Client: My target is the NADPH-dependent FMN reductase from Corynebacterium: MSTICGQPQQVQAWSDAVDSCDGYIFVTPEYNHSVPGAFKNAVDSLGAEWVGKPIAYVGYSFSGGIRAVEAWRLIMANFSMKQLRTQLDISLNTDMKDGTFTPADFKAGIVENICAELEEVLS

My starting design is this nanobody: EVQLVESGGGVVQPGGSLRLSCVASRIDYKLKAVAWYRQTPGNQRDWLATIARKGRTGYADSVKGRFTVSRDNAKNTVYLQMNSLRPEDTALYYCRDNFNSYWGQGTLVTVSS

Here is the predicted structure of the unmutated complex.
């Protein structure tokens, strides 16, 4: 018996962490026009923990991660999640300056709006 | 079917103050999270401030310290207090209920000497 060895123990820890949350923000890159494989595997390892909870998306890529976010919306619809319309699309071409993420006020506003909308759904 | 209604716009001298109000057109609609925006001709709407239903606020850097968003849920009203106004604050000001994406018609603020 070892709490550090088994995949069931690691899945249980992931399950406990996700189940303890009332809502989610997925911050996701776009790999090959879609979701990252490791991220998808983690989501697929759970089920009831997602059901009916609110979720919002932040995508990032040279094109804002929009295709990955659309794929996530289809995937997470399987769990009847309350998916926020408001999302943040981070463009690596235009939202970075000297390697640092420097969002314009309008994108900072989207972050504030996402947070406020999640609070509304959770209350 | 629900519209937001802004009021309180007008002409004010530089350094002056105005308070804008935002209400819903239907009395049975309780405002959710509300954000304020402004727009000058030929430009996109600029985000200014957001207030959550429970009162948490966030501000654009351009107005932080001069503008304050607040709400009175008993009156179902959101306010934007604008202090130390400058000519560049001249714009059409809108409120938006972000959860349902309802907008207002806008109220004009003109800052000129």
């Amino acid at each position: 018996m070892s709490t550090i060895c088994g995949q069931p123990q690691q899945v249980q820890a992931w399950s406990d962490a996700v189940d303890s949350c009332d809502g989610y923000i997925f911050v996701t890159p776009e790999y090959n026009h879609s979701v990252p494989g490791a991220f998808k595997n983690a989501v697929d390892s759970l089920g009831a923990e997602w059901v009916g909870k609110p979720i919002a998306y932040v995508g990032y890529s040279f094109s804002g991660g929009i295709r990955a976010v659309e794929a996530w919306r289809l995937i997470m619809a399987n769990f009847s999640m309350k998916q926020l319309r408001t999302q943040l699309d981070i463009s690596l071409n235009t939202d970075m300056k000297d390697g640092t993420f420097t969002p314009a006020d309008f994108k900072a506003g989207i972050v504030e709006n996402i947070c406020a909308e999640l609070e509304e759904v959770l209350s | 079917e629900v519209q937001l209604v802004e009021s309180g716009g007008g002409v004010v001298q530089p350094g002056g103050s105005l308070r804008l109000s935002c209400v819903a057109s239907r009395i049975d609609y309780k405002l959710k999270a509300v954000a304020w925006y402004r727009q000058t001709p030929g430009n996109q709407r600029d985000w200014l401030a957001t207030i959550a239903r429970k009162g948490r606020t966030g501000y654009a850097d351009s107005v932080k310290g001069r503008f304050t968003v607040s709400r009175d849920n008993a009156k179902n009203t959101v306010y934007l207090q604008m202090n130390s106004l400058r000519p560049e604050d001249t714009a059409l000001y809108y409120c938006r209920d972000n959860f349902n994406s309802y907008w207002g018609q806008g109220t004009l603020v003109t800052v000129s000497s």

How does it sit on the target?

Consultant: It lies along a helical stretch. Numbering each chain sequentially, without an antibody scheme, binder Y37, T50 and N98 hydrogen-bond to target N113, while binder A33 and A52 rest on target A116. The binder's R56 forms salt bridges with target E112 and E119, and its R53 with E120. Binder K32 and F99 also touch E120, and framework W47 covers target A108, G109 and E112. All structures and outcomes here are computed, not measured.

Client: Take that as the parent, the best design so far. Is the T50I variant worth synthesizing if my goal is tighter binding?

Consultant: No, it is predicted to bind far worse. T50, in CDR2, hydrogen-bonds to target N113. Isoleucine is similarly branched but larger and has no hydroxyl, which may be why no reliable pose emerges.

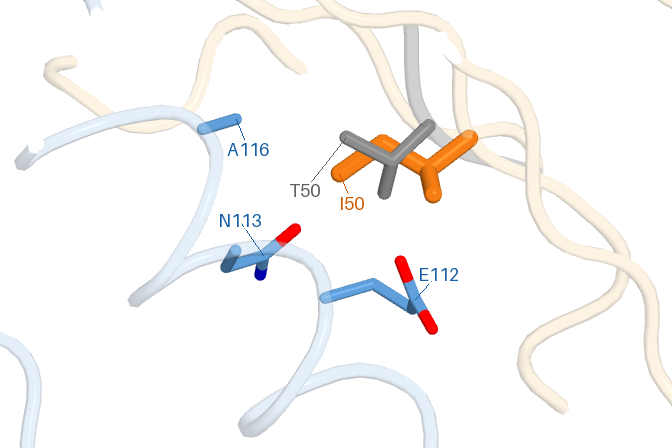
T50I beside target E112, N113 and A116, with the old side chain gray, the new one orange and target residues blue. The close-ups each come from a single predicted structure, whose polar contacts are dashed; only those that persist from model to model count as bonds in the text.

Client: Is binding better after T50N, or not?

Consultant: Not. The prediction is far worse, with no dependable placement. Asparagine can form hydrogen bonds, so polarity alone seems insufficient; meeting target N113 probably takes threonine's particular size and geometry.

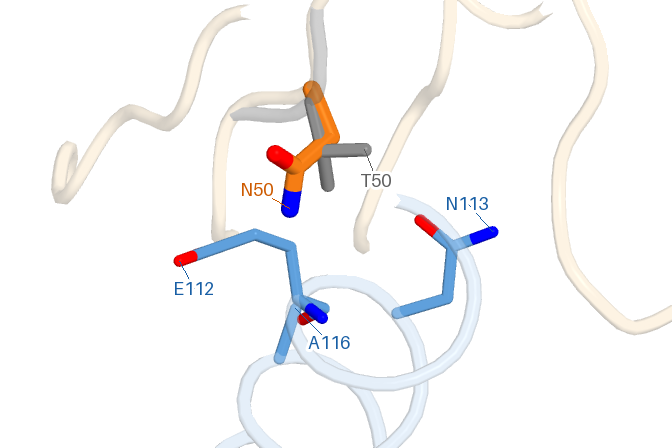
T50N laid onto the parent's pose, with target E112, N113 and A116.

Client: How's binding affected by R56H?

Consultant: Negatively, in the prediction. R56, in CDR2, bridges target E112 and E119 and lies against C115. Histidine is shorter and mostly neutral, so it presumably cannot serve both glutamates, though the variant's pose is too uncertain to tell.

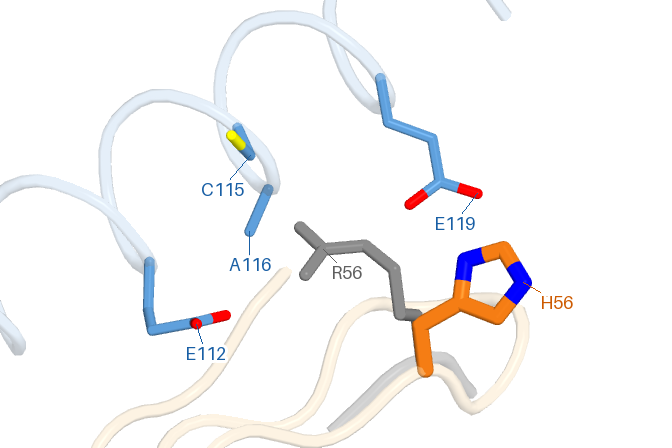
R56H with target E112, C115, A116 and E119.

Client: Say whether S101P hurts or helps binding to the target.

Consultant: It helps predicted binding, and this variant becomes the parent. S101, in CDR3, has no lasting target contact, and proline only grazes target R85. Nearby, however, binder N98 gains a hydrogen bond to target E117, and binder F99 now packs against that glutamate. Proline restricts the backbone, so it may hold the loop in a useful shape.

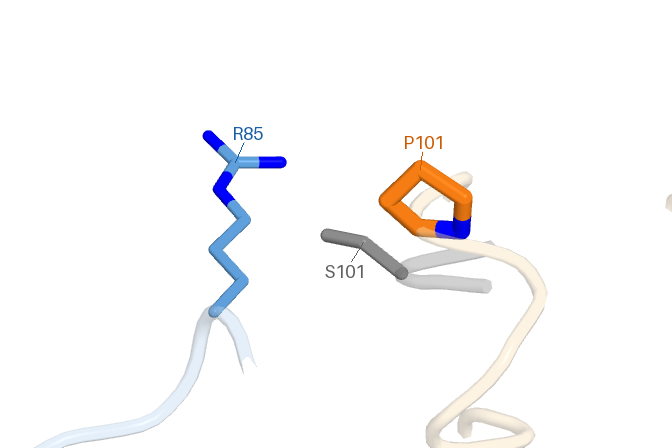
S101P with target R85.

Client: Is the R53K variant worth synthesizing for tighter binding?

Consultant: No, it is expected to bind worse. In the parent, R53 of CDR2 packs against target E120, forms a salt bridge with it and hydrogen-bonds to target S123. Lysine keeps only the packing. The charge is the same, so arginine's reach and broad, forked tip seem to matter.

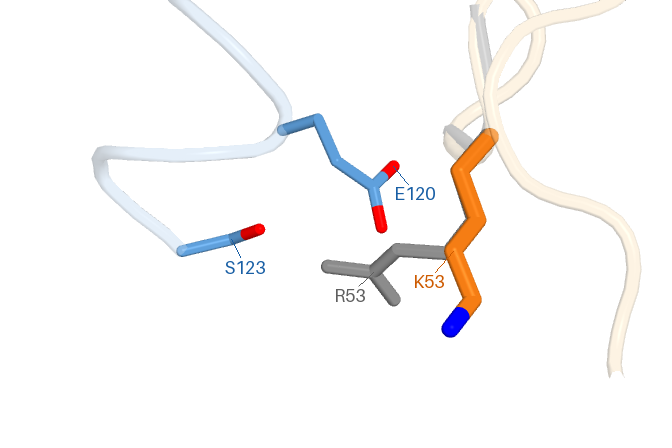
R53K with target E120 and S123.

Client: Is binding better after A33L, or not?

Consultant: Not. It's computed to be far worse. The methyl group of A33, in CDR1, sits against target A116, whereas the leucine variant cannot be placed with confidence. Two alanines let the chains approach closely, probably leaving no room for leucine.

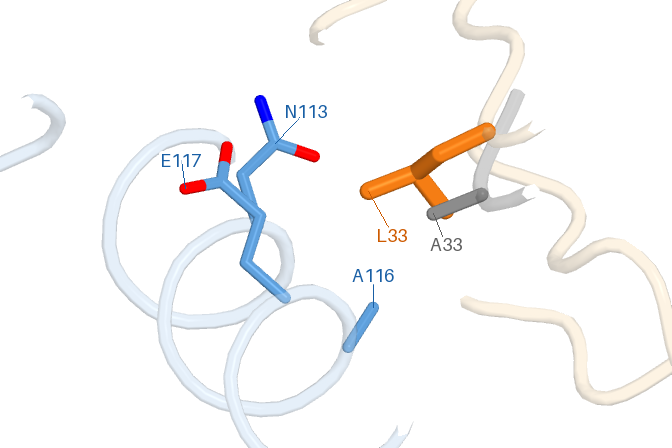
A33L with target N113, A116 and E117.

Client: How's binding affected by A33G and F99I together?

Consultant: Very negatively, by the prediction. Binder A33 rests on target A116, and F99, in CDR3, spreads over target E117, E120 and V121. Glycine removes a methyl group and isoleucine gives up a flat ring, so either could cost packing. No trustworthy pose results, and this step cannot separate the two replacements.

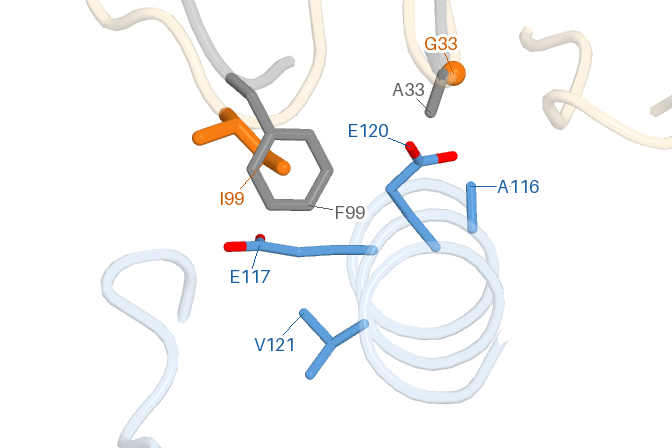
F99I and A33G with target A116, E117, E120 and V121.

Client: Say whether A52G hurts or helps.

Consultant: It hurts modelled binding. A52, in CDR2, packs against target A116, which glycine hardly reaches. That small nonpolar contact appears to count, and glycine may also loosen the loop.

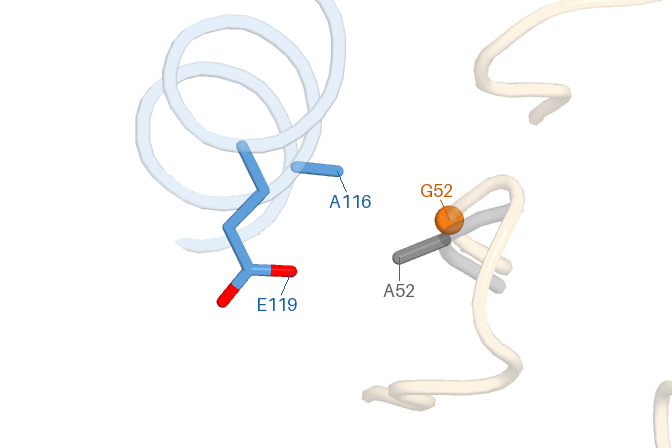
A52G with target A116 and E119.

Client: Is K30E worth synthesizing if I want tighter binding?

Consultant: Probably not; predicted binding is about the same, so the parent stays. Neither lysine nor glutamate at this CDR1 position keeps in contact with the target, which may be why reversing the charge matters so little, even with such an acidic site.

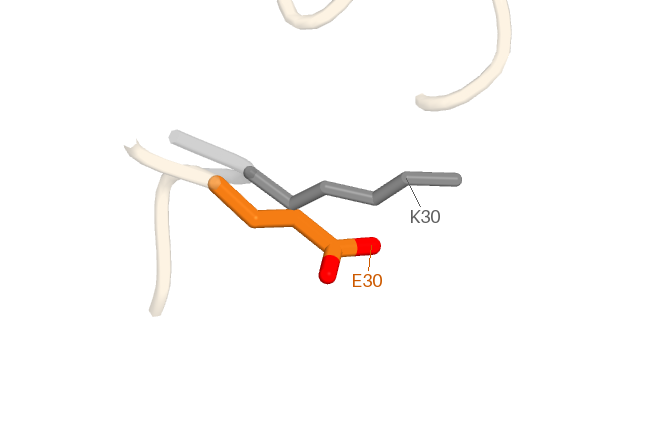
K30E, with no target residue close enough to draw.

Client: Is binding better after K32L with R56N, or not?

Consultant: Not. It's predicted to be far worse. K32, in CDR1, lies against target E120, and binder R56 pairs with target E112 and E119. The variant has no convincing pose. Removing two positive charges that face glutamates is a plausible cause, but neither replacement can be blamed individually.

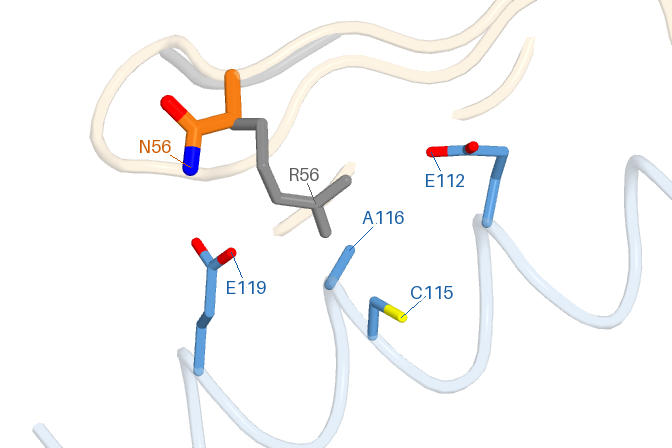
R56N from the variant laid onto the parent's pose, with target E112, C115, A116 and E119.

Client: How's binding affected by G58V?

Consultant: Negatively, and the computed loss is large. G58, in CDR2, just brushes target E112, and with valine the binder's placement becomes uncertain. So faint a contact explains little. Valine may crowd the helix, or the backbone may need a conformation that suits glycine.

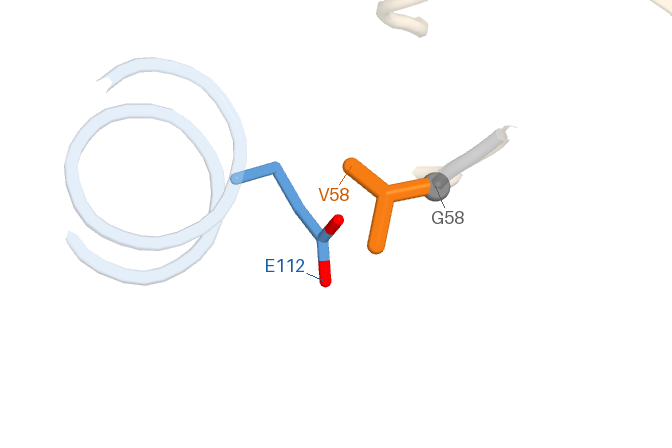
G58V laid onto the parent's pose, with target E112.

Client: Say whether L31I hurts or helps the nanobody's binding.

Consultant: It helps, according to the prediction, and joins S101P in the parent. Neither leucine nor isoleucine at this CDR1 position touches the target consistently, so the contacts don't explain the gain. The different branching might adjust how the loop supports binder K32 and A33.

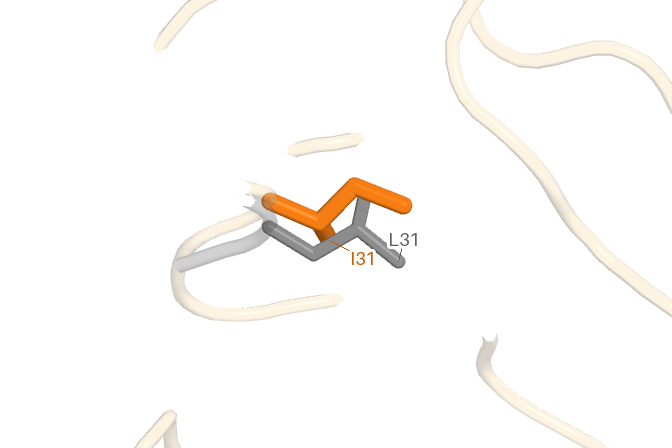
L31I, with no target residue near enough to show.

Client: Is a variant with K30E and N98T worth synthesizing for tighter binding?

Consultant: Yes, likely worth it. Predicted binding improves, and both replacements enter the parent. Before this step, N98 in CDR3 packs against and hydrogen-bonds to target E117. Threonine keeps both contacts, adding packing against target N113 and a backbone hydrogen bond with target T86. Binder position 30 still has no regular partner on the target.

Elsewhere, binder Y37, W47 and P101 settle against target F106, D105 and R85, respectively. Binder D61 loses a backbone hydrogen bond to target D105 but also escapes its like charge. Since K30E alone makes little difference on an earlier parent, the compact threonine may be responsible, but it is never tried alone, so the credit stays with the pair.

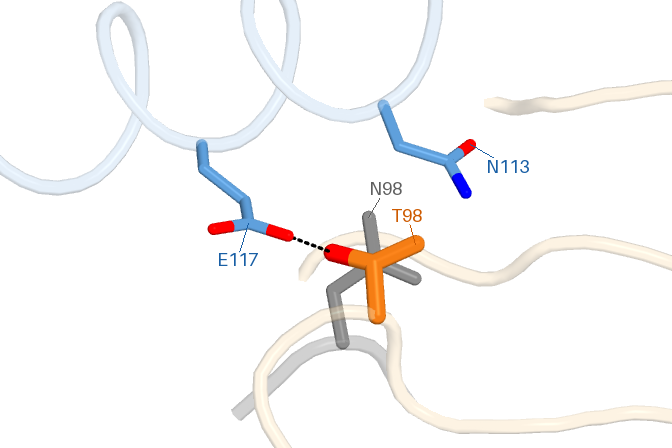
N98T with target N113 and E117.

Client: Is binding better after A35N, or not?

Consultant: Not. Modelled binding is far worse. A35, in CDR1, only skims target N113, and asparagine does form a hydrogen bond to it. But binder Y37 loses its own bond to N113 and its packing on target F106, and binder A33 leaves target A116. Binder D61 returns to target D105, with both the backbone bond and the charge repulsion. The new bond seems to come at the price of shifting the whole fit.

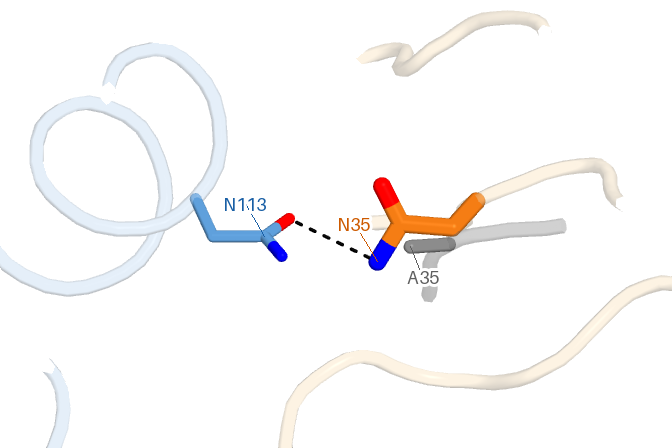
A35N with target N113.

Client: How's binding affected by T50H?

Consultant: Negatively, by a wide predicted margin. In this parent, binder T50 packs against target E112 and N113 as well as hydrogen-bonding to N113. Histidine yields no reliable pose. Like isoleucine and asparagine, it is larger than threonine and lacks the hydroxyl, so crowding, a lost bond or both could be at work.

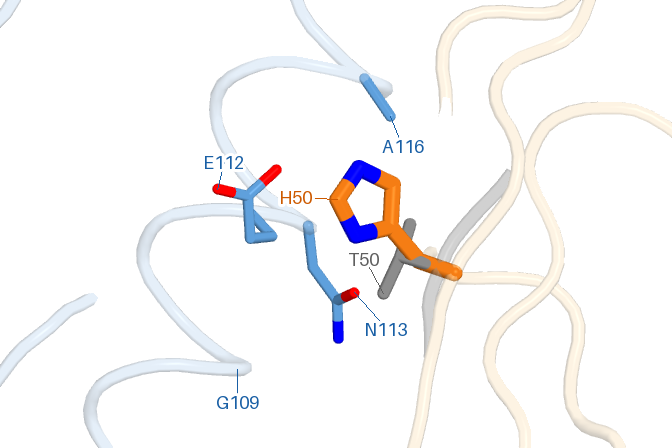
T50H laid onto the parent's pose, with target G109, E112, N113 and A116.

Client: Say whether A52L hurts or helps binding.

Consultant: It is predicted to hurt badly. Binder A52 fits against target A116, and the leucine variant finds no dependable seat. With glycine also unfavorable here, I infer a space about the size of one methyl group.

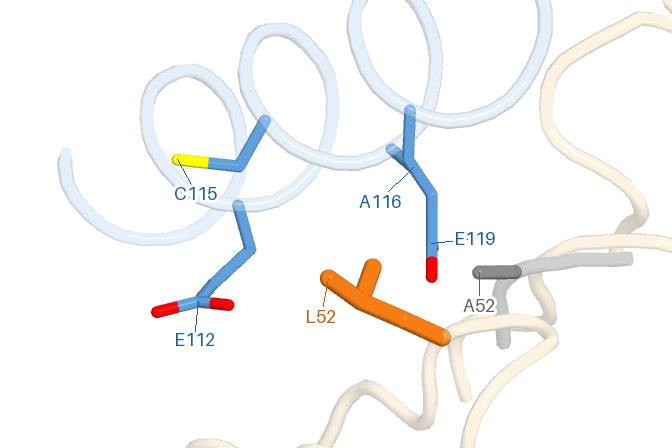
A52L with target E112, C115, A116 and E119.

Client: On the current parent, is R56H worth synthesizing for tighter binding?

Consultant: No, it is again expected to bind worse. Histidine makes a hydrogen bond to target E112, but arginine's salt bridges to E112 and E119 disappear, along with its packing on E119. Binder Y37 and W47 also lose their packing on target F106 and D105, and binder T98 its backbone bond with target T86. This suggests that a long, charged side chain here steadies the wider interface.

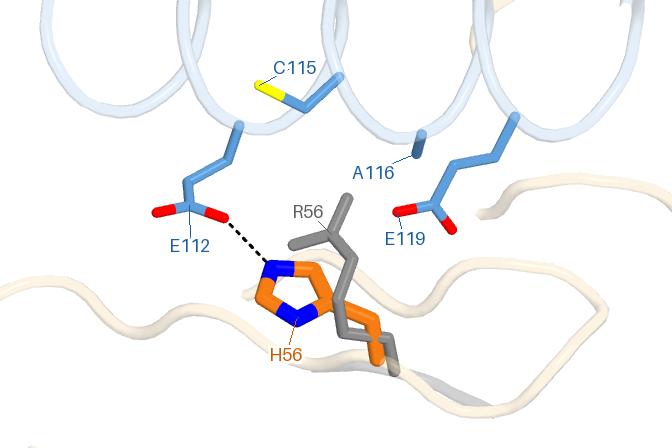
R56H with target E112, C115, A116 and E119.

Client: Which design comes out best overall?

Consultant: The one carrying K30E, L31I, N98T and S101P: EVQLVESGGGVVQPGGSLRLSCVASRIDYEIKAVAWYRQTPGNQRDWLATIARKGRTGYADSVKGRFTVSRDNAKNTVYLQMNSLRPEDTALYYCRDTFNPYWGQGTLVTVSS

It is predicted to bind far better than the starting design, with moderate confidence in its modelled interface.

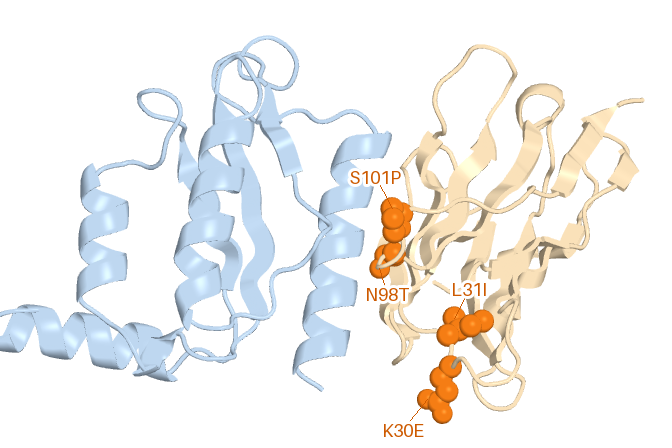
The whole final complex, with the target pale blue, the binder pale orange and the side chains that differ from the start as orange spheres.

Client: What does this target want from a binder?

Consultant: The predictions favor small side chains close to the helix and long, positive ones at its glutamates. That means binder alanines at 33 and 52 against target A116, and binder T50 and Y37 offering hydrogen bonds to target N113, with A35 and G58 of the binder kept small. Arginines at binder 53 and 56 pair with target E120 and with E112 and E119, respectively.

The binder's aromatic W47 and F99 supply broad packing, and its K32 touches target E120, though none of these is changed on its own. In CDR3, the favored design has T98 meeting target T86, N113 and E117, and P101 against target R85. Away from the contact surface, isoleucine is preferred to leucine at binder 31.

The predictions argue against adding bulk at binder 33, 35, 50, 52 or 58, trimming A52 to glycine, or shortening either arginine. They also caution against a new hydrogen bond that displaces the contacts around it.